# Mutants of a minibinder against a Bordetella putative exported protein

The target is a putative exported protein from Bordetella, or possibly one domain of it.

Target sequence: MRADRHAWLLAACLAPALAAAGPLRVENRLAECVRVQPGLRSVEHNVVLQRFDLTVVRPIGDCGCKSALVAYQASVVREDGTRGASQSGVFGAMRSGPRILPLASDAALLGERPVALGLGCAPAD

Starting binder sequence: MEEKEYLVIIPHPKGMSSSETEKVAMEILKKYGINLTFIAKNKDISIFPAKIKLPEEILKKLGADKKGVLFIKYGDHIIKVIFSPMSKEQ

Folding the sequences together gives this model.
């Protein structure tokens, strides 16, 4: 018995819009190598921090990167859908585990607005 | 256990590169047994985890305030180092 080709259609319908995980939208250009599970956004001494869990499925060199660093770009998503102020940086991706990224150095710049987080190879961005 | 994990947050002063800011802070903190390993940075901020033994005593000796903020004078720059406990990690 196979739960089979029709099950795939149902699975596609179940592919959840739950990825609209509140204020963070992840645009992962390295998805064949790493997976990102978003966590909480927090503020520490006016610095906005984004937690996520990183899963390294394959070394990012297999996705064309020249180092073990992932570049990120964090942009505010405005009400009209355009993107505003952004921060760019890097984080290490040699091992799976929790990550914490600085999104802003002033919490008033983000408020509770959505942030688009783009991931790609450093320094090939 | 008197060892706790901290998130060490270091904003970069104006006119000071991330590399130089990190180097100065790392050298000073190393004198107190605090070793920083890289986790993330952008143009304005570097972030490191650190395991700190006897953190109440060591941070006080460093001159960090009750909120865990330390200021380091380096030439014409002031480097802010924020020690944020990751608290439930033992």

All structures and binding outcomes here are computed predictions, not measurements.

## p.Lys41Trp + p.Asn42Leu

The mutant p.Lys41Trp + p.Asn42Leu ranks lower than the starting design, which remains the parent. In the parent's second strand, Lys41 pairs backbones with target Val90, while Asn42 hydrogen-bonds to target Tyr72 and the Pro102 backbone. Leucine cannot make those side-chain bonds, a possible cause, but the mutant cannot be placed reliably.

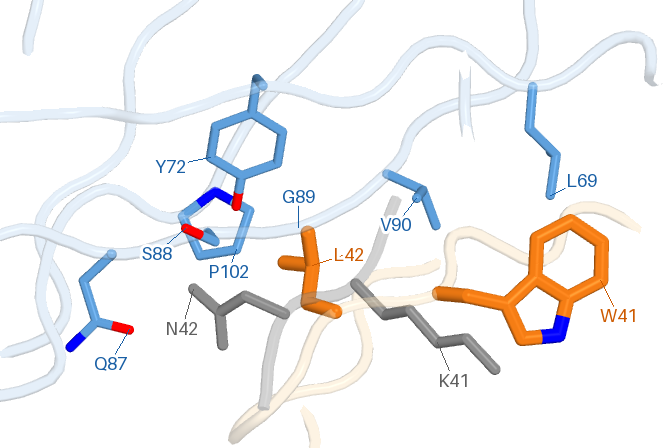
Mutant p.Lys41Trp + p.Asn42Leu overlaid on the parent's pose near target Tyr72, Val90 and Pro102, with old side chains gray, new ones orange and target residues blue. Throughout, dashed lines are the polar contacts of just the one model drawn; the text goes by what most predictions agree on, which may be fewer bonds.

## p.Val69Thr + p.Ser84His

The pair p.Val69Thr + p.Ser84His is predicted to be neutral and is not kept. Binder Thr69 only grazes target His45, where valine packed, and His84 rests against target Glu44 in place of serine's hydrogen bond. Binder Phe38 gains contact with target Gly92, so small gains and losses may cancel.

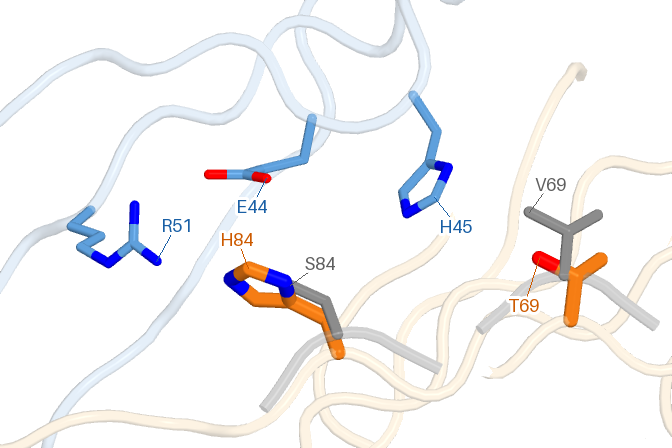
Mutations p.Val69Thr + p.Ser84His beside target Glu44, His45 and Arg51.

## p.Glu89Leu

The mutation p.Glu89Leu is expected to help and gives the new parent. The binder's loop glutamate had no lasting contact, whereas leucine packs against target Glu44. Removing a negative charge near that acid plausibly adds to the benefit, although binder Asp44 loses its hydrogen bond to target Gln87.

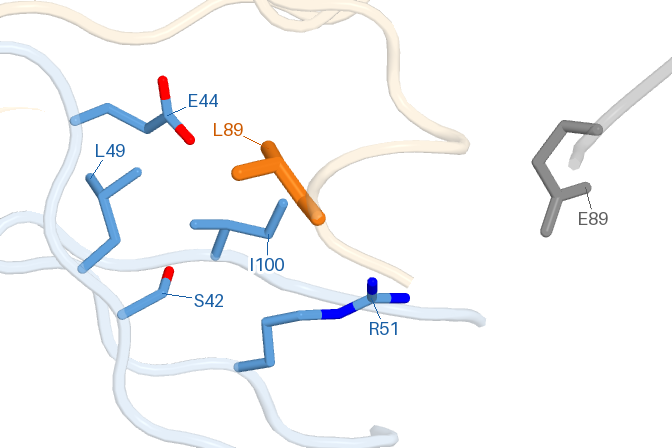
Mutation p.Glu89Leu near target Glu44, Leu49 and Arg51, with the previous binder overlaid on the new pose.

## p.Ile39Leu + p.Ser84Val

With p.Ile39Leu + p.Ser84Val, the mutant ranks far higher and becomes the parent. Binder Leu39 retains contact with target Gly92 and Arg99 and also reaches Ile100. In the binder's fifth strand, Val84 trades a hydrogen bond to target Glu44 for packing. Hydrogen bonds are gained from binder Asn42 to target Tyr72 and from the binder's Lys67 backbone to target His45. Better nonpolar fit may explain the gain, but neither mutation can be credited alone.

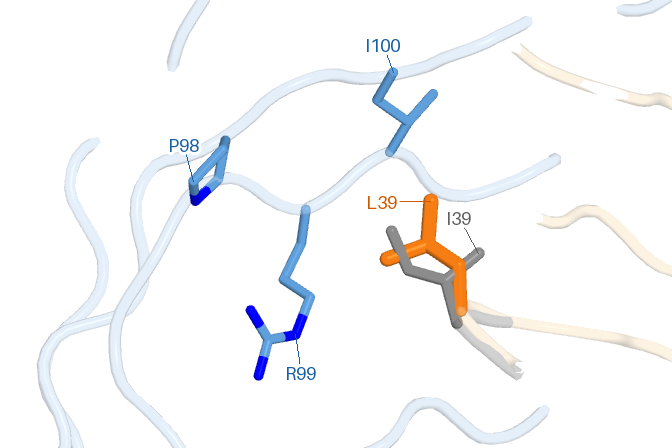
Mutation p.Ile39Leu beside target Pro98, Arg99 and Ile100.

## p.Ile47Leu + p.Gln90Glu

The combination p.Ile47Leu + p.Gln90Glu is predicted to stabilize the complex, and both mutations carry forward. In the binder's third strand, Leu47 keeps target Ile100, Leu101 and Pro102 as neighbors and adds Leu49. Binder residue 90 merely brushes target Arg51 either way. Fuller coverage of the hydrophobic patch is a plausible reason, though the two effects are not separated.

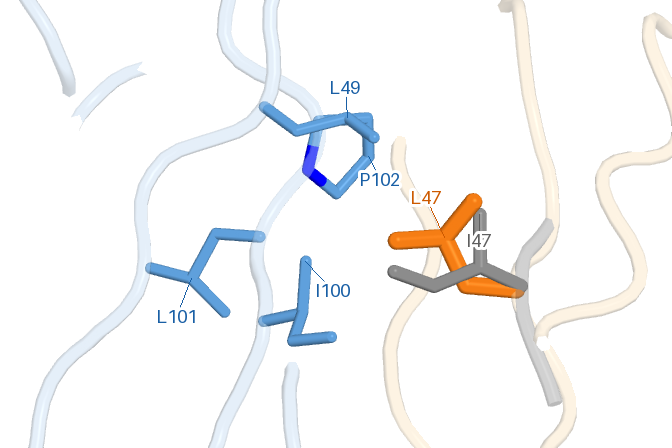
Mutation p.Ile47Leu among target Leu49, Ile100, Leu101 and Pro102.

## p.Met86Tyr

The loop mutation p.Met86Tyr is predicted to diminish binding and is dropped. Tyrosine packs against target Ile100, which methionine hardly reached, but binder Leu89 loses target Leu49. The ring may gain its contact at its neighbor's expense.

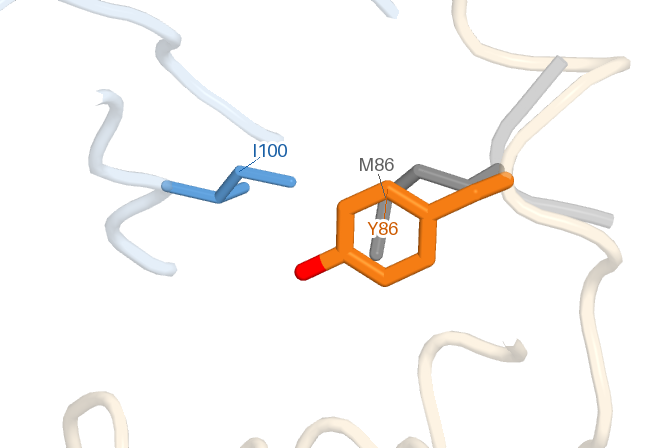
Mutation p.Met86Tyr next to target Ile100.

## p.Phe38Tyr + p.Ala40Leu

The mutant p.Phe38Tyr + p.Ala40Leu ranks far lower, so the parent stands. Binder Phe38 lay against target Val90 and Phe91, and binder Ala40 against target Phe91 and Leu101. The pose now differs, and neither replacement holds a contact. This nonpolar site may lack room for the hydroxyl, the larger leucine or both.

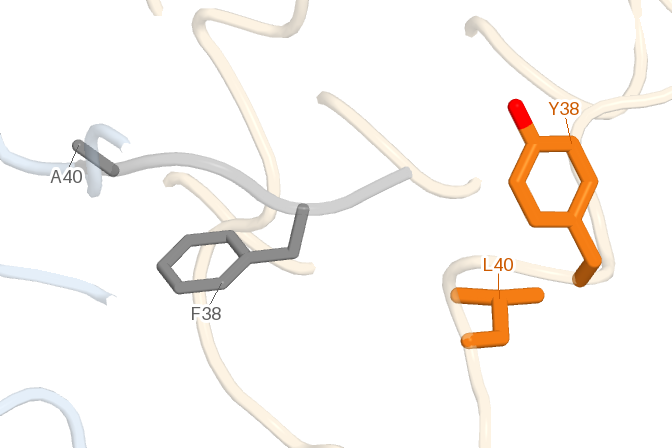
Mutations p.Phe38Tyr + p.Ala40Leu, with the parent overlaid on the new pose.

## p.Leu7Asp + p.Leu39Ser

Together, p.Leu7Asp + p.Leu39Ser are predicted to be strongly deleterious and are discarded. In an altered pose, the binder's first-strand Asp7 keeps target Ile100 but loses Leu49, while Ser39 gives up target Arg99 and Ile100. Short polar side chains probably cover this largely hydrophobic surface poorly.

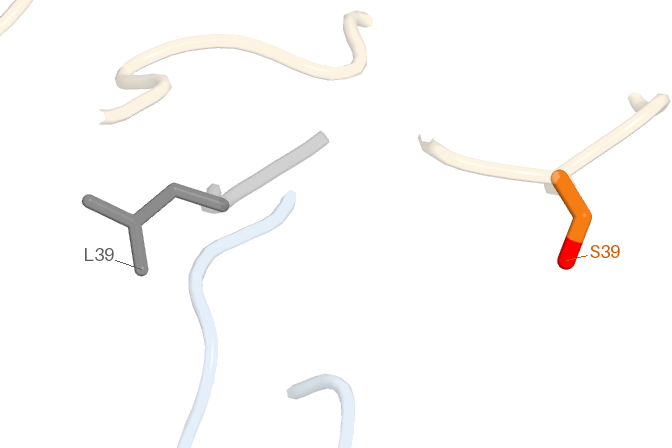
Mutation p.Leu39Ser, with the parent superimposed on the new pose.

## p.Phe38Ile

On its own, p.Phe38Ile is expected to hurt greatly and is not adopted. Isoleucine fails to maintain the ring's packing against target Val90 and Phe91. Hydrophobicity alone seems insufficient here, and phenylalanine's reach and flat shape probably matter.

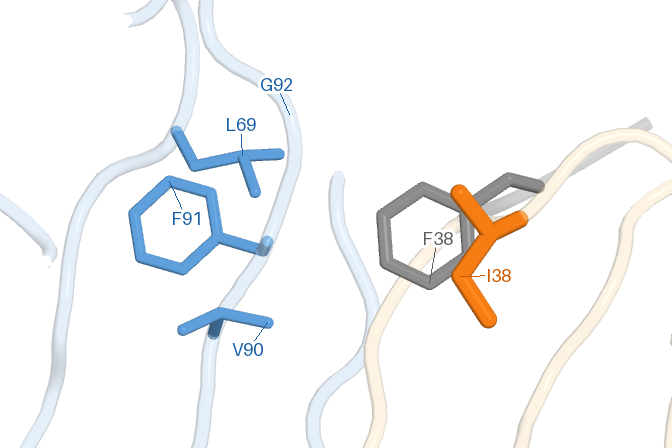
Mutation p.Phe38Ile near target Leu69, Val90 and Phe91.

## p.Ile45Leu + p.Leu89Glu

The mutant p.Ile45Leu + p.Leu89Glu ranks much lower than the parent. Binder Leu45 keeps target Val47 and Pro102 but loses Ser105. Restoring binder Glu89 removes packing against target Glu44 and Leu49 and a backbone hydrogen bond to Arg51, consistent with leucine's earlier advantage. Binder Ala40, Asn42 and Lys88 also lose contacts, which a new hydrogen bond from Asp44 to target Ser105 apparently cannot offset.

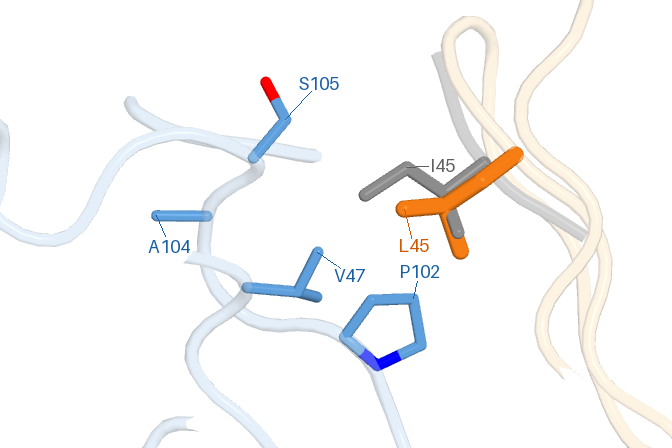
Mutation p.Ile45Leu beside target Val47, Pro102 and Ser105.

## p.Lys41Ser + p.Glu90Met

The pair p.Lys41Ser + p.Glu90Met is predicted to destabilize the complex and is set aside. Binder Ser41 preserves the backbone pairing with target Val90 but loses the packing against it, while binder residue 90 still only skims target Arg51. Lysine's long aliphatic stem may be what is missed.

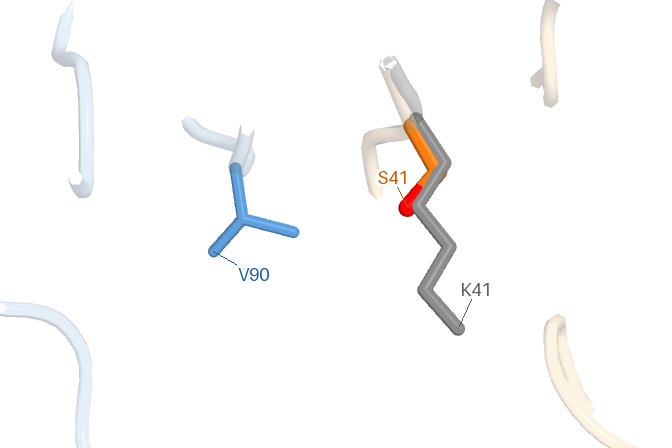
Mutation p.Lys41Ser next to target Val90.

## p.Asn42Val + p.Met86Gln

With p.Asn42Val + p.Met86Gln, binding is predicted to diminish sharply, and the parent stays. Binder Val42 touches target Tyr72, Gln87 and Pro102 without asparagine's hydrogen bonds, and Gln86, like methionine, scarcely meets target Ile100. Despite gains elsewhere, binder Phe38 loses target Val90 and binder Leu39 loses target Arg99 and Ile100. The missing bonds may normally help seat this strand.

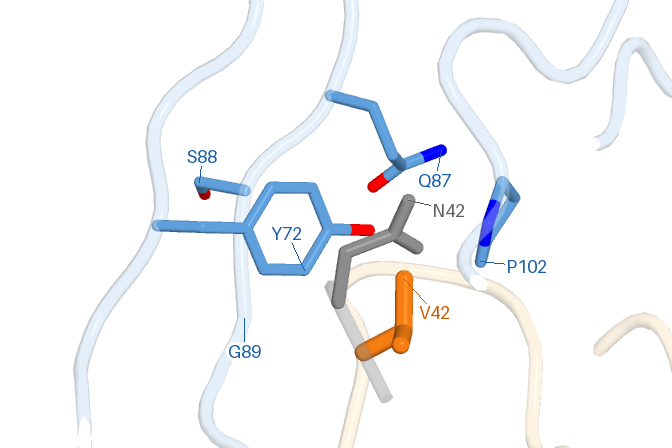
Mutation p.Asn42Val near target Tyr72, Gln87 and Pro102.

## p.Asn42Gln

The single mutant p.Asn42Gln ranks far lower than the parent. Glutamine still hydrogen-bonds to target Tyr72, but its backbone partner switches from target Pro102 to Val90. Binder Ala40 and Lys43 gain contacts, while binder Phe38 loses target Val90 and Phe91, and binder Leu39 loses target Arg99. The extra methylene probably displaces the strand, suggesting that length matters alongside polarity.

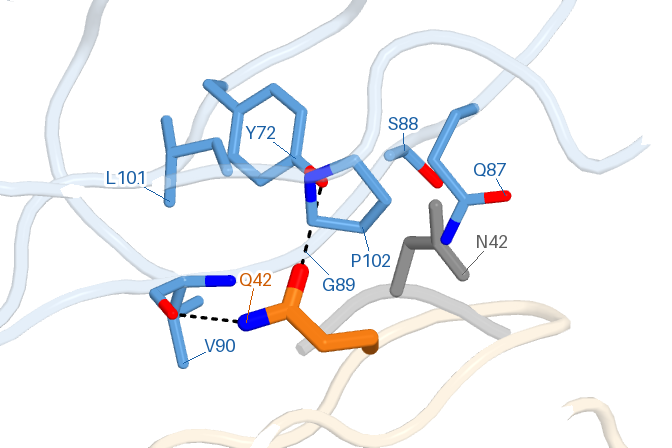
Mutation p.Asn42Gln among target Tyr72, Val90 and Pro102.

## p.Asp44Leu + p.Val84Glu

The combination p.Asp44Leu + p.Val84Glu is predicted to be highly deleterious and is rejected. Binder residue 44 makes only marginal contact in either form. Binder Glu84 hydrogen-bonds to target His45 but puts a negative charge beside target Glu44, where valine packed. Repulsion likely contributes, and binder Ile45, Lys88 and Leu89 each lose some packing.

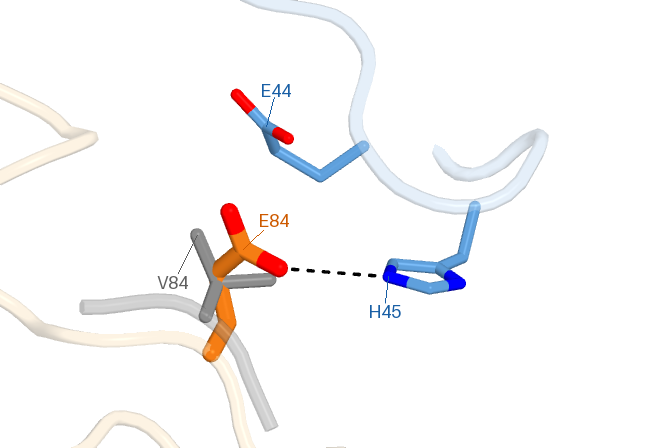
Mutation p.Val84Glu beside target Glu44 and His45.

## p.Leu47Ala

The mutation p.Leu47Ala is predicted to destabilize the complex severely and is not kept. Alanine retains target Pro102 but no longer reaches Leu49, Ile100 or Leu101. New packing by binder Ile9, Val69 and Leu89 does not appear to compensate for the uncovered hydrophobic patch.

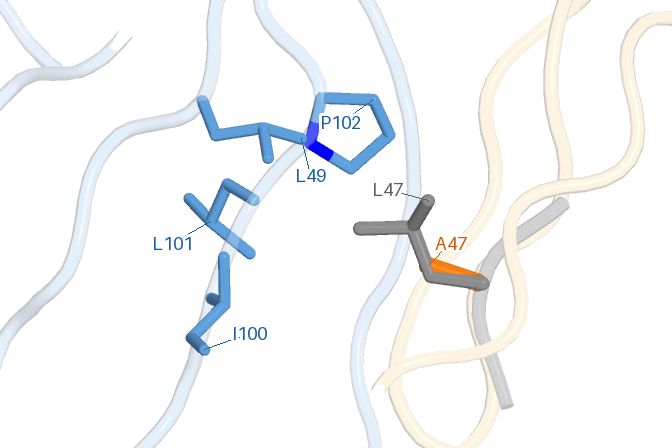
Mutation p.Leu47Ala facing target Leu49, Ile100, Leu101 and Pro102.

## p.Phe38His

With p.Phe38His, the design ranks much lower, leaving the parent unchanged. The binder sits differently, and histidine finds no stable replacement for the packing against target Val90 and Phe91. Taken with the isoleucine and tyrosine mutants, this suggests a preference for a ring that is wholly nonpolar.

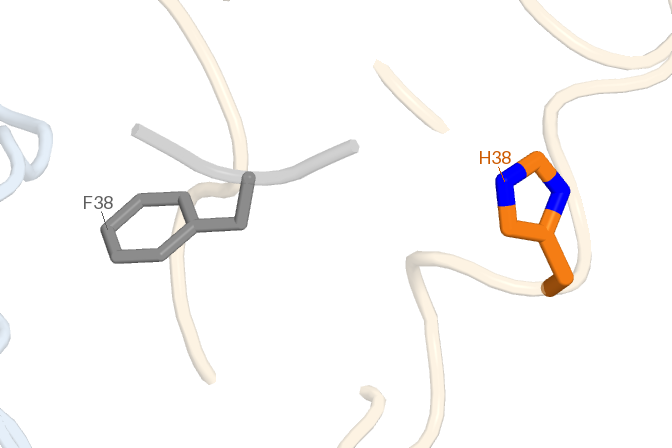
Mutation p.Phe38His, with the parent overlaid on the new pose.

## p.Ile45Leu + p.Lys88Glu

The pair p.Ile45Leu + p.Lys88Glu is expected to hurt badly and is dropped. In the parent, Ile45 contacts target Val47, Pro102 and Ser105, and binder Lys88 forms a salt bridge with target Glu44. Both positions disengage in a changed pose. Charge reversal is a plausible cause, but both mutants containing Leu45 fare poorly, so it may share the blame.

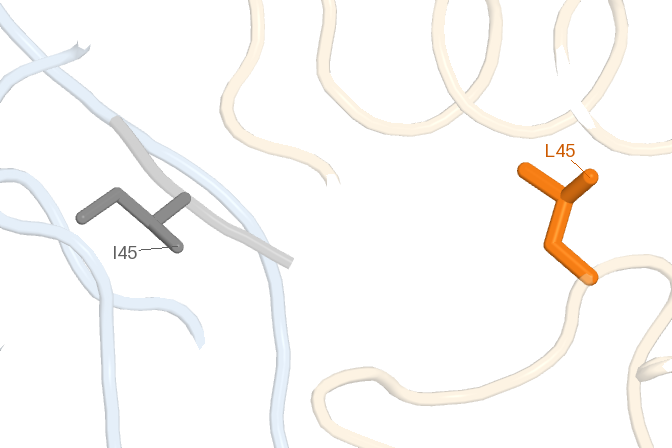
Mutation p.Ile45Leu, with the parent superimposed on the new pose.

## p.Ile39Leu + p.Ile47Leu + p.Ser84Val + p.Glu89Leu + p.Gln90Glu

The best design of the series carries these five mutations, ranks far higher than the start and has a confidently predicted interface.

Final binder sequence: MEEKEYLVIIPHPKGMSSSETEKVAMEILKKYGINLTFLAKNKDISLFPAKIKLPEEILKKLGADKKGVLFIKYGDHIIKVIFVPMSKLE

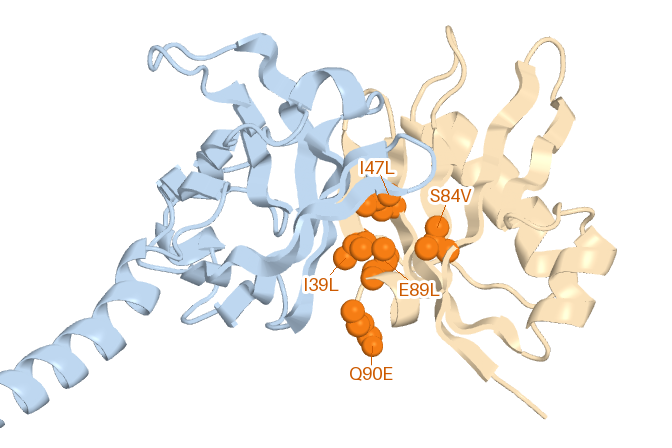
The whole final complex, with the target pale blue, the binder pale orange and side chains that differ from the start as orange spheres.

The predictions favor a binder that covers the target's hydrophobic strands with closely fitted side chains. Binder Leu7, Leu39 and Leu47 gather around target Ile100, with Ile45 over target Val47 and Pro102. Along target Val90 and Phe91, the preferred binder residues are a nonpolar ring at 38, a small alanine at 40 and a long-stemmed lysine at 41. Binder Asn42 supplies short-reach hydrogen bonds to target Tyr72 and the Pro102 backbone. Around target Glu44, the models favor uncharged Val84 and Leu89 and positive Lys88 on the binder.

The predictions argue against acids near target Glu44, small or polar replacements for the interface leucines, tyrosine at binder position 86, and even conservative changes to binder Phe38 or Asn42. Preferences at binder positions 7, 39, 40, 41, 45, 84 and 88 are less certain because they rest on paired mutations.